User: What surface does this minibinder cover on its target, a Clostridium N-acetylmuramoyl-L-alanine amidase family protein?

Target: MKIGIDINDSVISNQIKEKLKDYEYQVVDICLKNIRSIGEEVFRKAILVNASRLDFFLSIKILEKENSIKIYYEENGLSKKISYEILKKLKELQLKDISLENGEDFYLIKNTDVPTILIKINLKALNINKEILGQKIIECIKCIDNIS

Starting binder: GLSREERRRQAREFLDELMELLALQWQGEPRDRSRYSPPVRRFLDMSTEEQRAEQRRLLRELFPELAAAQ

The two are predicted to dock like this:
């Protein structure tokens, strides 16, 4: 399975890349650097995802203002099933206020050619250990591979 | 029809306005449709497949090096 990741935290991103490569997954880092416009970043990420021949794209945005976890998916596709697996794994951390939301209005979800999940999460407000979250994401990816 | 340079100029103007919209959408801000030009309003009303076709067109016009790498 070839997986695109876009995680704006280097500790979590590096952990996931290293572990997934140890499990012989192909991992593509979609995170763009030195882009000063949010709009250009979003536009260019969609291009890179579509050029990378991925089976799945996961984008995690670590925020400072959000007090809940929001998982955005595309209603008509595999991404909804994937979002449920992510929800199950995150609930193992006994986190509250996790919501699944239709993300088809987000450009990164609507304009990518592969199943795409966007997660917005505030690690500090939720007191989540980065290494534990990274491990749960890795477990989700292994479960997703077994589904496909 | 339009010259190559005019097509690129029009594509850049459309993309610049679209990028502003993408930033607002990302931040969760309400959108006032009257602020946007008719091409951007049409884009918002497009189906997923139509929007992806526009993305490919913009790629060919403004980022040919990325189009060639695909």
């Amino acid at each position: 399975m070839k997986i695109g990741i876009d995680i704006n935290d280097s500790v979590i991103s590096n952990q996931i890349k290293e572990k997934l490569k140890d499990y012989e997954y192909q991992v593509v880092d979609i995170c763009l650097k030195n882009i000063r416009s949010i709009g250009e970043e979003v536009f260019r990420k969609a291009i890179l995802v579509n050029a990378s021949r991925l089976d799945f794209f996961l984008s995690i945005k670590i925020l400072e203002k959000e007090n809940s976890i929001k998982i955005y998916y595309e209603e008509n596709g595999l991404s909804k099933k994937i979002s449920y697996e992510i929800l199950k794994k995150l609930k193992e951390l006994q986190l509250k206020d996790i919501s699944l939301e239709n993300g088809e209005d987000f450009y990164l979800i609507k304009n990518t050619d592969v199943p795409t999940i966007l997660i917005k999460i505030n690690l500090k407000a939720l007191n989540i250990n980065k290494e534990i979250l990274g491990q749960k994401i890795i477990e989700c990816i292994k479960c997703i591979d077994n589904i496909s | 029809g339009l010259s190559r340079e005019e097509r690129r100029r029009q594509a850049r103007e459309f993309l610049d306005e679209l990028m502003e919209l993408l930033a607002l959408q990302w931040q969760g801000e309400p959108r006032d449709r009257s602020r946007y030009s008719p091409p951007v309003r049409r884009f918002l009303d497009m189906s997923t497949e139509e929007q992806r076709a526009e993305q490919r067109r913009l790629l060919r016009e403004l980022f040919p090096e990325l189009a060639a790498a695909q």

Advisor: It covers a largely helical patch where the target's nonpolar I38, V42, F43, I47 and aromatic Y107 are bordered by polar D105, K110 and N111. The binder's first and third helices supply most of the contacts. Both chains have an F43, and the binder's rests against target Y107. All structures and changes in binding described here are predictions, not measurements.

User: What does T48S do?

Advisor: Binder T48, in helix 3, lies against target K110. Predicted binding is improved, and this candidate becomes the running best. Serine keeps that contact, while binder R52 gains packing against target N111 and binder Q55 against target I47; binder F63 leaves target F43. Dropping a methyl group may let the helix settle differently.

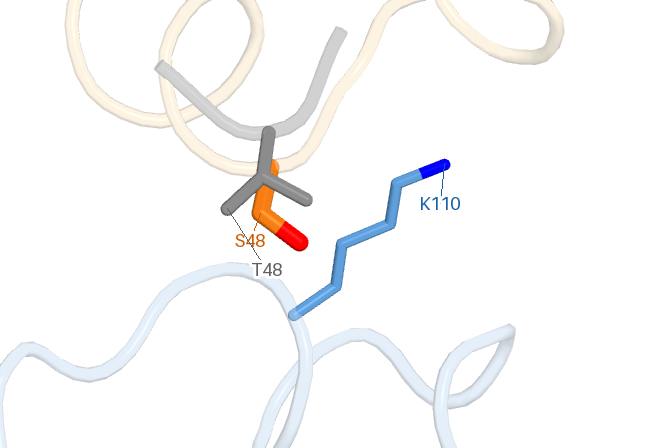
T48S beside target K110, with the old side chain gray, the new one orange and target residues blue. The close-ups each come from a single predicted structure, whose polar contacts are dashed; some don't hold up in repeat predictions, and the text doesn't count them.

User: What about M19F with Q55A?

Advisor: Binder M19, in helix 1, touches target G39 and E40, while binder Q55, in helix 3, touches target I47 and hydrogen-bonds to Y107. The pair scores above the running best and is carried forward. F19 keeps methionine's contacts and adds target F43, which binder A55 and L18 now also meet. Better nonpolar cover for that ring is a plausible reason, though this candidate cannot separate the substitutions.

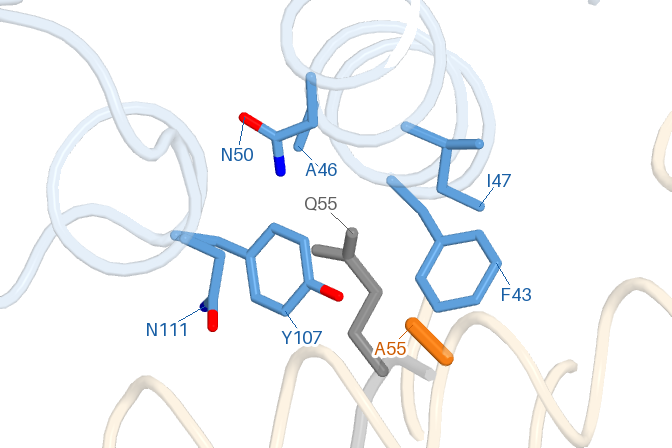
Q55A among target F43, I47, Y107 and N111.

User: How does M46P fare?

Advisor: Binder M46, in a loop, hydrogen-bonds through its backbone to target K110. The candidate ranks far lower than the running best. Proline makes no lasting contact, binder S48 loses its bond to the K110 backbone, and helix 1 loses contacts with target I38. Proline's rigid ring probably distorts the approach to helix 3.

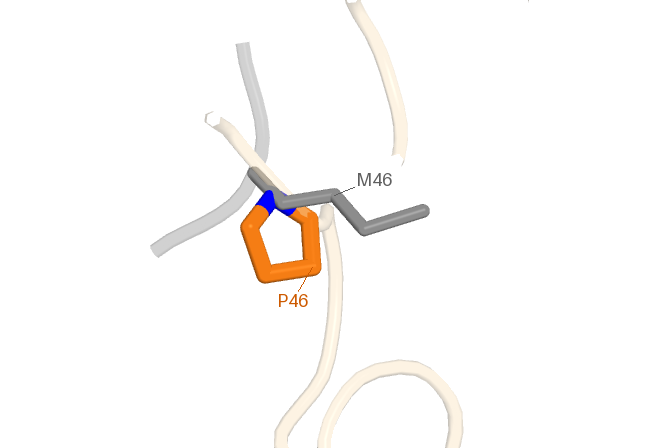
M46P, with no target residue near enough to draw.

User: And F19M together with L22A?

Advisor: Binder F19 covers target G39, E40 and F43, and its helix 1 neighbor L22 touches target G39, F43 and Y107. Predicted binding is greatly reduced. No reliable placement of the binder emerges, so new contacts cannot be read. Trimming both side chains may hollow out the nonpolar center.

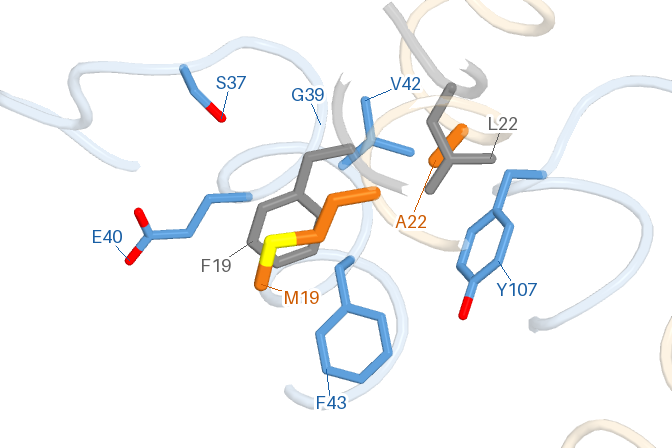
F19M and L22A near target G39, E40, F43 and Y107.

User: What happens with L18V and F43M in the binder?

Advisor: L18, in helix 1, touches target F43, and the binder's own F43, in helix 2, touches target Y107. The candidate scores far below the running best. Its placement is uncertain. Valine is shorter and less suited to helices, and methionine lacks a ring, so either could be responsible.

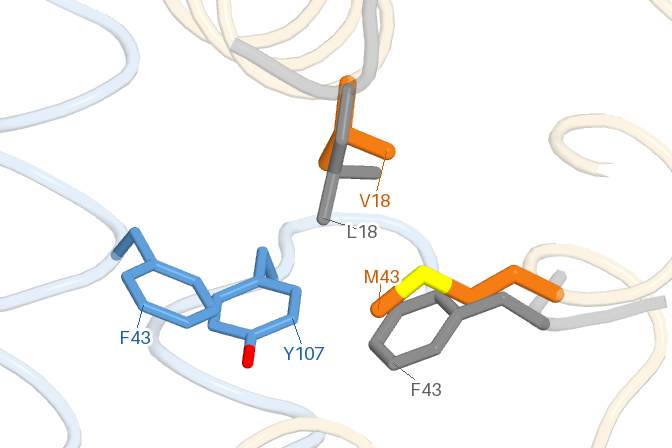
Binder substitutions F43M and L18V with target F43 and Y107.

User: What about M46L plus A55L?

Advisor: Binder M46 has its backbone bond to target K110, and binder A55 sits against target F43. The pair is predicted to impair binding severely. L46 retains the bond, but L55 meets target Y107 and N111 instead. Despite new salt bridges elsewhere, binder L18 loses target F43 and binder F43 loses target Y107. Leucine at 55 may crowd this region, though its effect is not isolated.

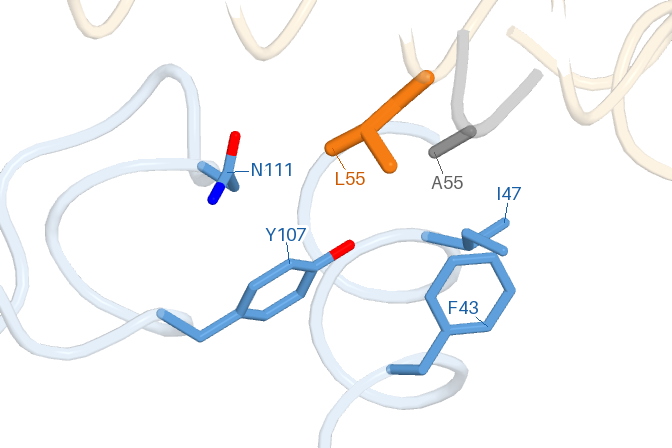
A55L among target F43, I47, Y107 and N111.

User: How do L22Y and Q51L do together?

Advisor: Binder L22 rests on target G39, F43 and Y107; binder Q51, in helix 3, touches target K110 and hydrogen-bonds to N111. This candidate ranks far lower than the running best. With no dependable model of the complex, contacts cannot explain the drop or assign it to either substitution.

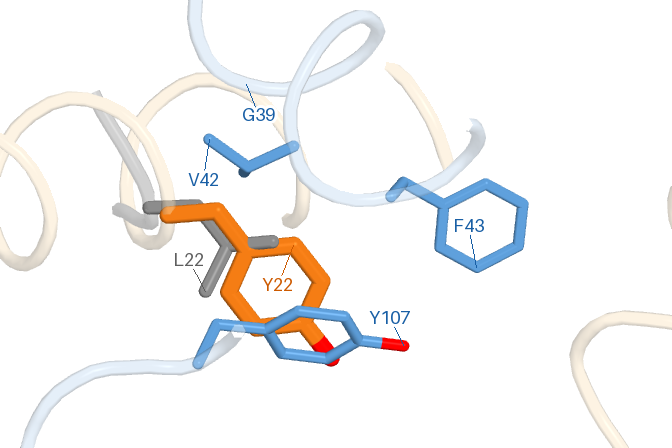
L22Y near target G39, V42, F43 and Y107.

User: What does A69R change?

Advisor: Binder A69, in helix 4, has no stable contact with the target. Predicted binding is essentially unchanged, so alanine stays. Arginine finds no partner either, probably because it lies outside the interface, although binder A55 picks up target I47.

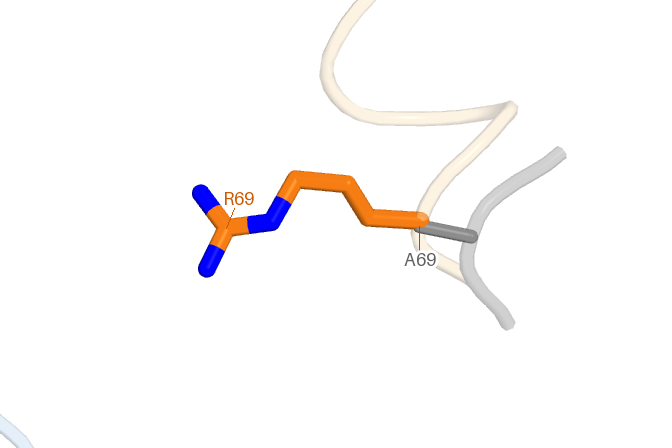
A69R, with no target residue within drawing distance.

User: And S48R?

Advisor: Binder S48 touches target K110 and hydrogen-bonds to its backbone. The substitution scores far below the running best. Yet arginine forms a salt bridge with target E74 and bonds to the backbone of I109, K110 and T112. These contacts do not explain the result; confining a long, charged side chain may cost more than they return.

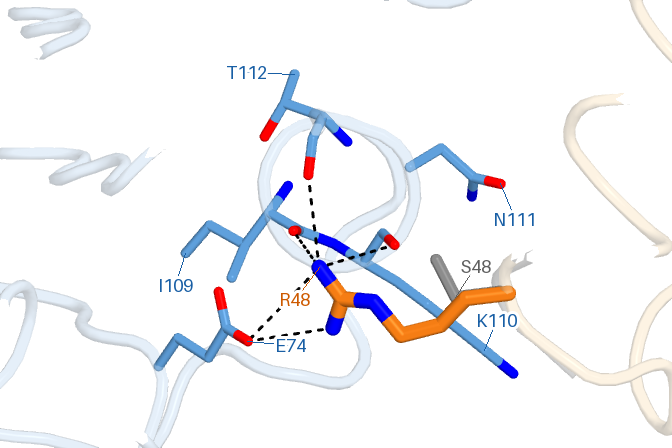
S48R with target E74, I109, K110 and T112.

User: What does F19M do alone?

Advisor: Binder F19 spans target G39, E40 and F43. Restoring methionine reduces predicted binding. M19 still touches G39 and E40 but misses target F43, suggesting that contact between the aromatic rings contributes. The drop is milder than when L22A accompanies it, which points to a role for binder L22 too.

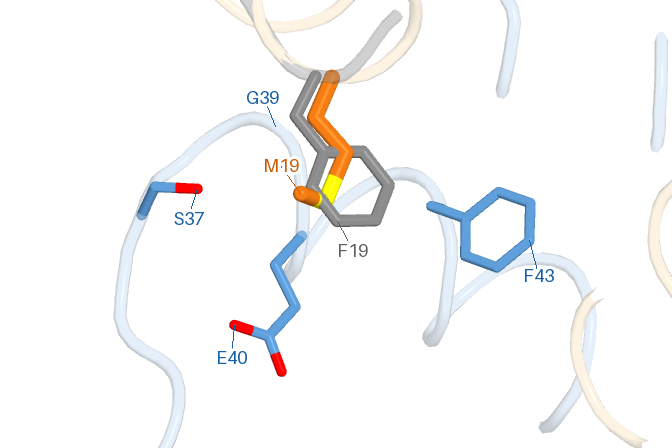
F19M beside target S37, G39, E40 and F43.

User: What about L22T with A23Q?

Advisor: In helix 1, L22 contacts target G39, F43 and Y107, and A23 contacts target I38. The pair ranks far lower than the running best. The binder shifts: T22 only grazes target V42, Q23 hydrogen-bonds to target K61, and binder F19 leaves target E40 and F43. Polar side chains seem poorly matched to this nonpolar stretch, though neither can be blamed alone.

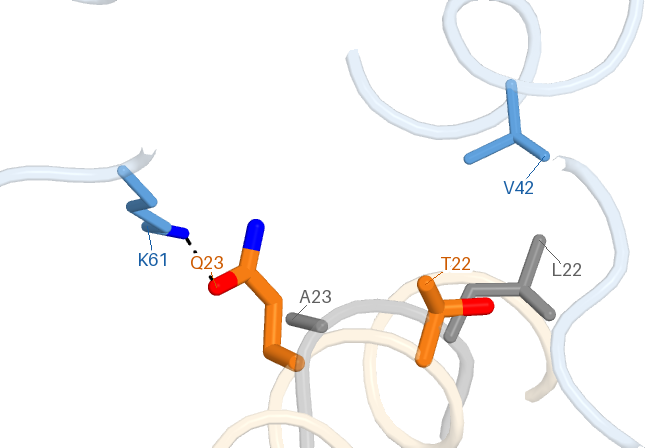
L22T and A23Q with target V42 and K61, the old binder overlaid on the new pose.

User: And L22Y by itself?

Advisor: Binder L22 again starts against target G39, F43 and Y107. Tyrosine is predicted to impair binding. It touches target V42 and Y107 in a shifted arrangement, where binder F19 trades its usual partners for target I38. The larger ring probably does not fit the space leucine fills.

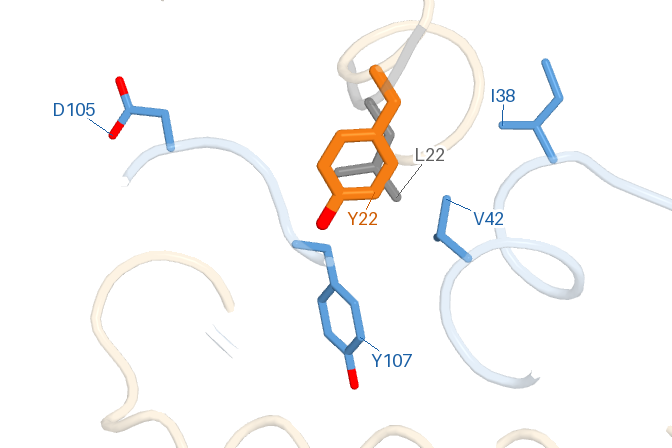
L22Y with target I38, V42, D105 and Y107, the old binder overlaid on the new pose.

User: What comes of F43I and L66Y in the binder?

Advisor: Binder F43 leans on target Y107, and binder L66, in helix 4, only brushes target R44. Predicted binding is sharply reduced. The binder cannot be placed with any certainty. Both candidates that remove its F43 ring fare badly, hinting that the ring matters, but each carries a second substitution.

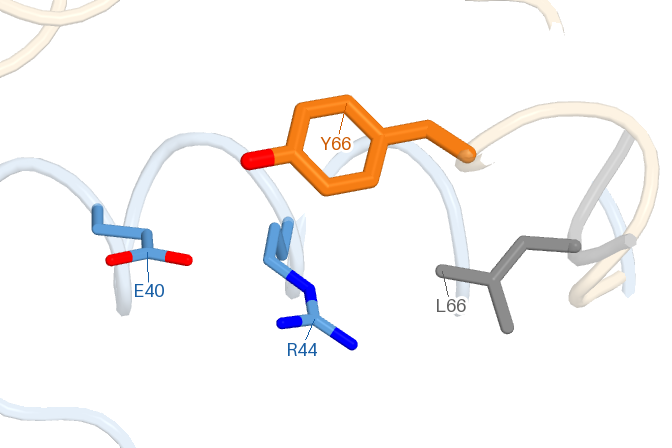
L66Y near target E40 and R44, the candidate overlaid on the earlier design's pose.

User: How does R31I with Q51V fare?

Advisor: Binder R31, in a loop, has no persistent target contact, while binder Q51 touches target K110 and hydrogen-bonds to N111. The candidate ranks higher and becomes the running best. I31 also stays off the target, but V51 nestles against target Y107 and N111. Binder R52, A55 and L58 gain target D113, I47 and F43 respectively, although binder M46 loses its bond to target K110. Closer packing along helix 3 may outweigh the lost hydrogen bonds, but neither substitution is tested alone.

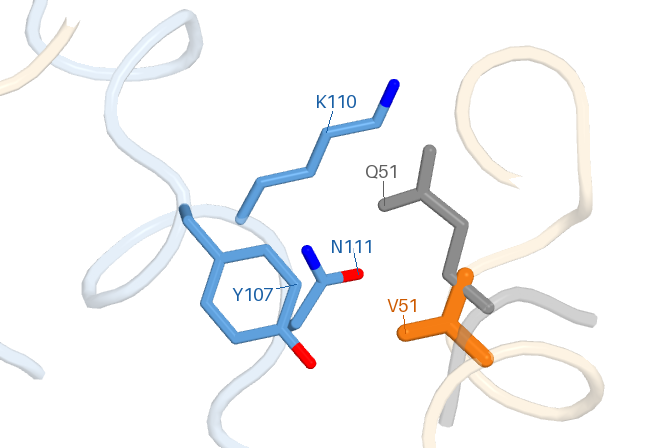
Q51V beside target Y107, K110 and N111.

User: What about W26R with Q27E?

Advisor: Binder W26, in helix 1, lies against target I38, V42, K61, F106 and L118, and its backbone hydrogen-bonds to target K120. Binder Q27 just skims target I38. The pair scores far below the running best. E27 still skims I38, while R26 keeps only I38 and V42 and brings its positive charge near target K61. Lost packing and charge repulsion are likely causes, though E27 may contribute.

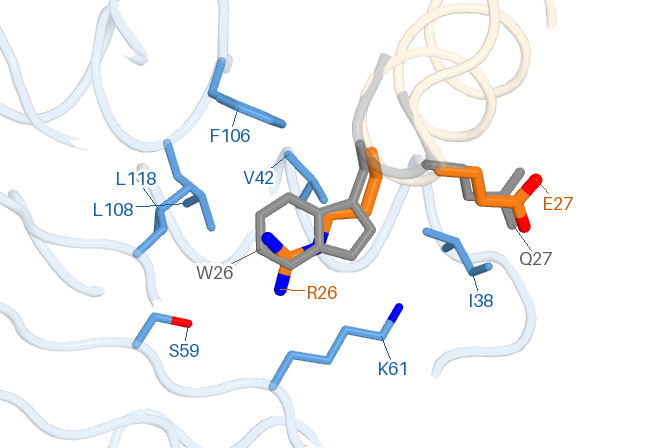
W26R and Q27E among target I38, V42, K61, F106 and L118.

User: And L22G?

Advisor: Binder L22 now touches target F43 and Y107. Glycine is predicted to impair binding greatly. No trustworthy arrangement of the two chains emerges. Removing the side chain probably leaves a cavity, and glycine's flexibility may also loosen helix 1.

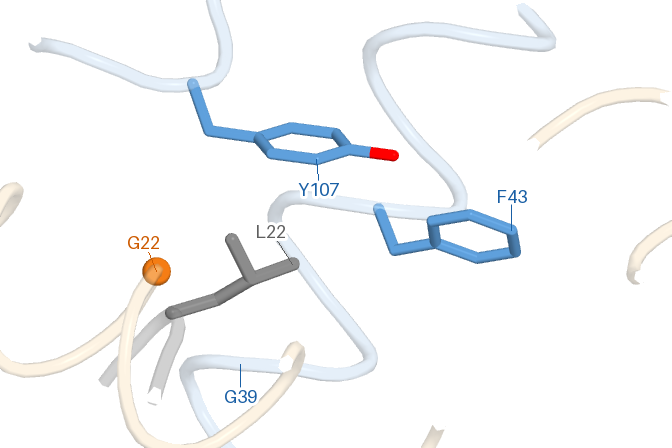
L22G near target G39, F43 and Y107.

User: What does F19Y do?

Advisor: Binder F19 still lies across target G39, E40 and F43. Predicted binding is about the same, so phenylalanine stays. Tyrosine keeps those partners, suggesting that the ring does the work and the hydroxyl adds little.

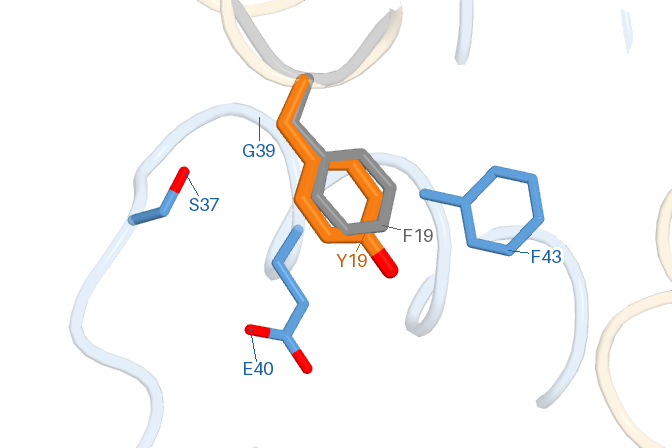
F19Y beside target S37, G39, E40 and F43.

User: Which design is best overall?

Advisor: The one carrying M19F, R31I, T48S, Q51V and Q55A. It ranks far higher than the starting binder, and its interface is predicted with confidence.

Final binder: GLSREERRRQAREFLDELFELLALQWQGEPIDRSRYSPPVRRFLDMSSEEVRAEARRLLRELFPELAAAQ

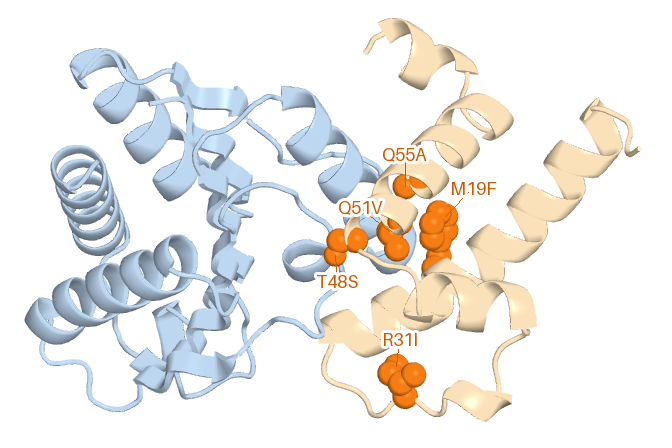
The final complex, with the target pale blue, the binder pale orange and side chains that differ from the start as orange spheres.

User: What does this target want from a binder?

Advisor: The predictions favor closely fitted nonpolar cover for target F43 and Y107. On binder helix 1, that means an aromatic ring at 19 and leucine at 22, where every smaller, polar or bulkier replacement tried ranks lower, alone or in a pair. Paired substitutions also suggest keeping binder L18, A23 and F43, along with W26 for its broad contact around target I38 and F106. Binder Q25 bonds to the backbone of target D105 and Y107, though its importance is untested.

On binder helix 3, the predictions favor compact side chains: serine at 48 beside the target K110 backbone and, on paired evidence, valine at 51 and alanine at 55. They argue against proline at 46 and arginine at 48, and less directly against leucine at 55 or a positive charge near target K61. Extra salt bridges and hydrogen bonds do not by themselves ensure better predicted binding.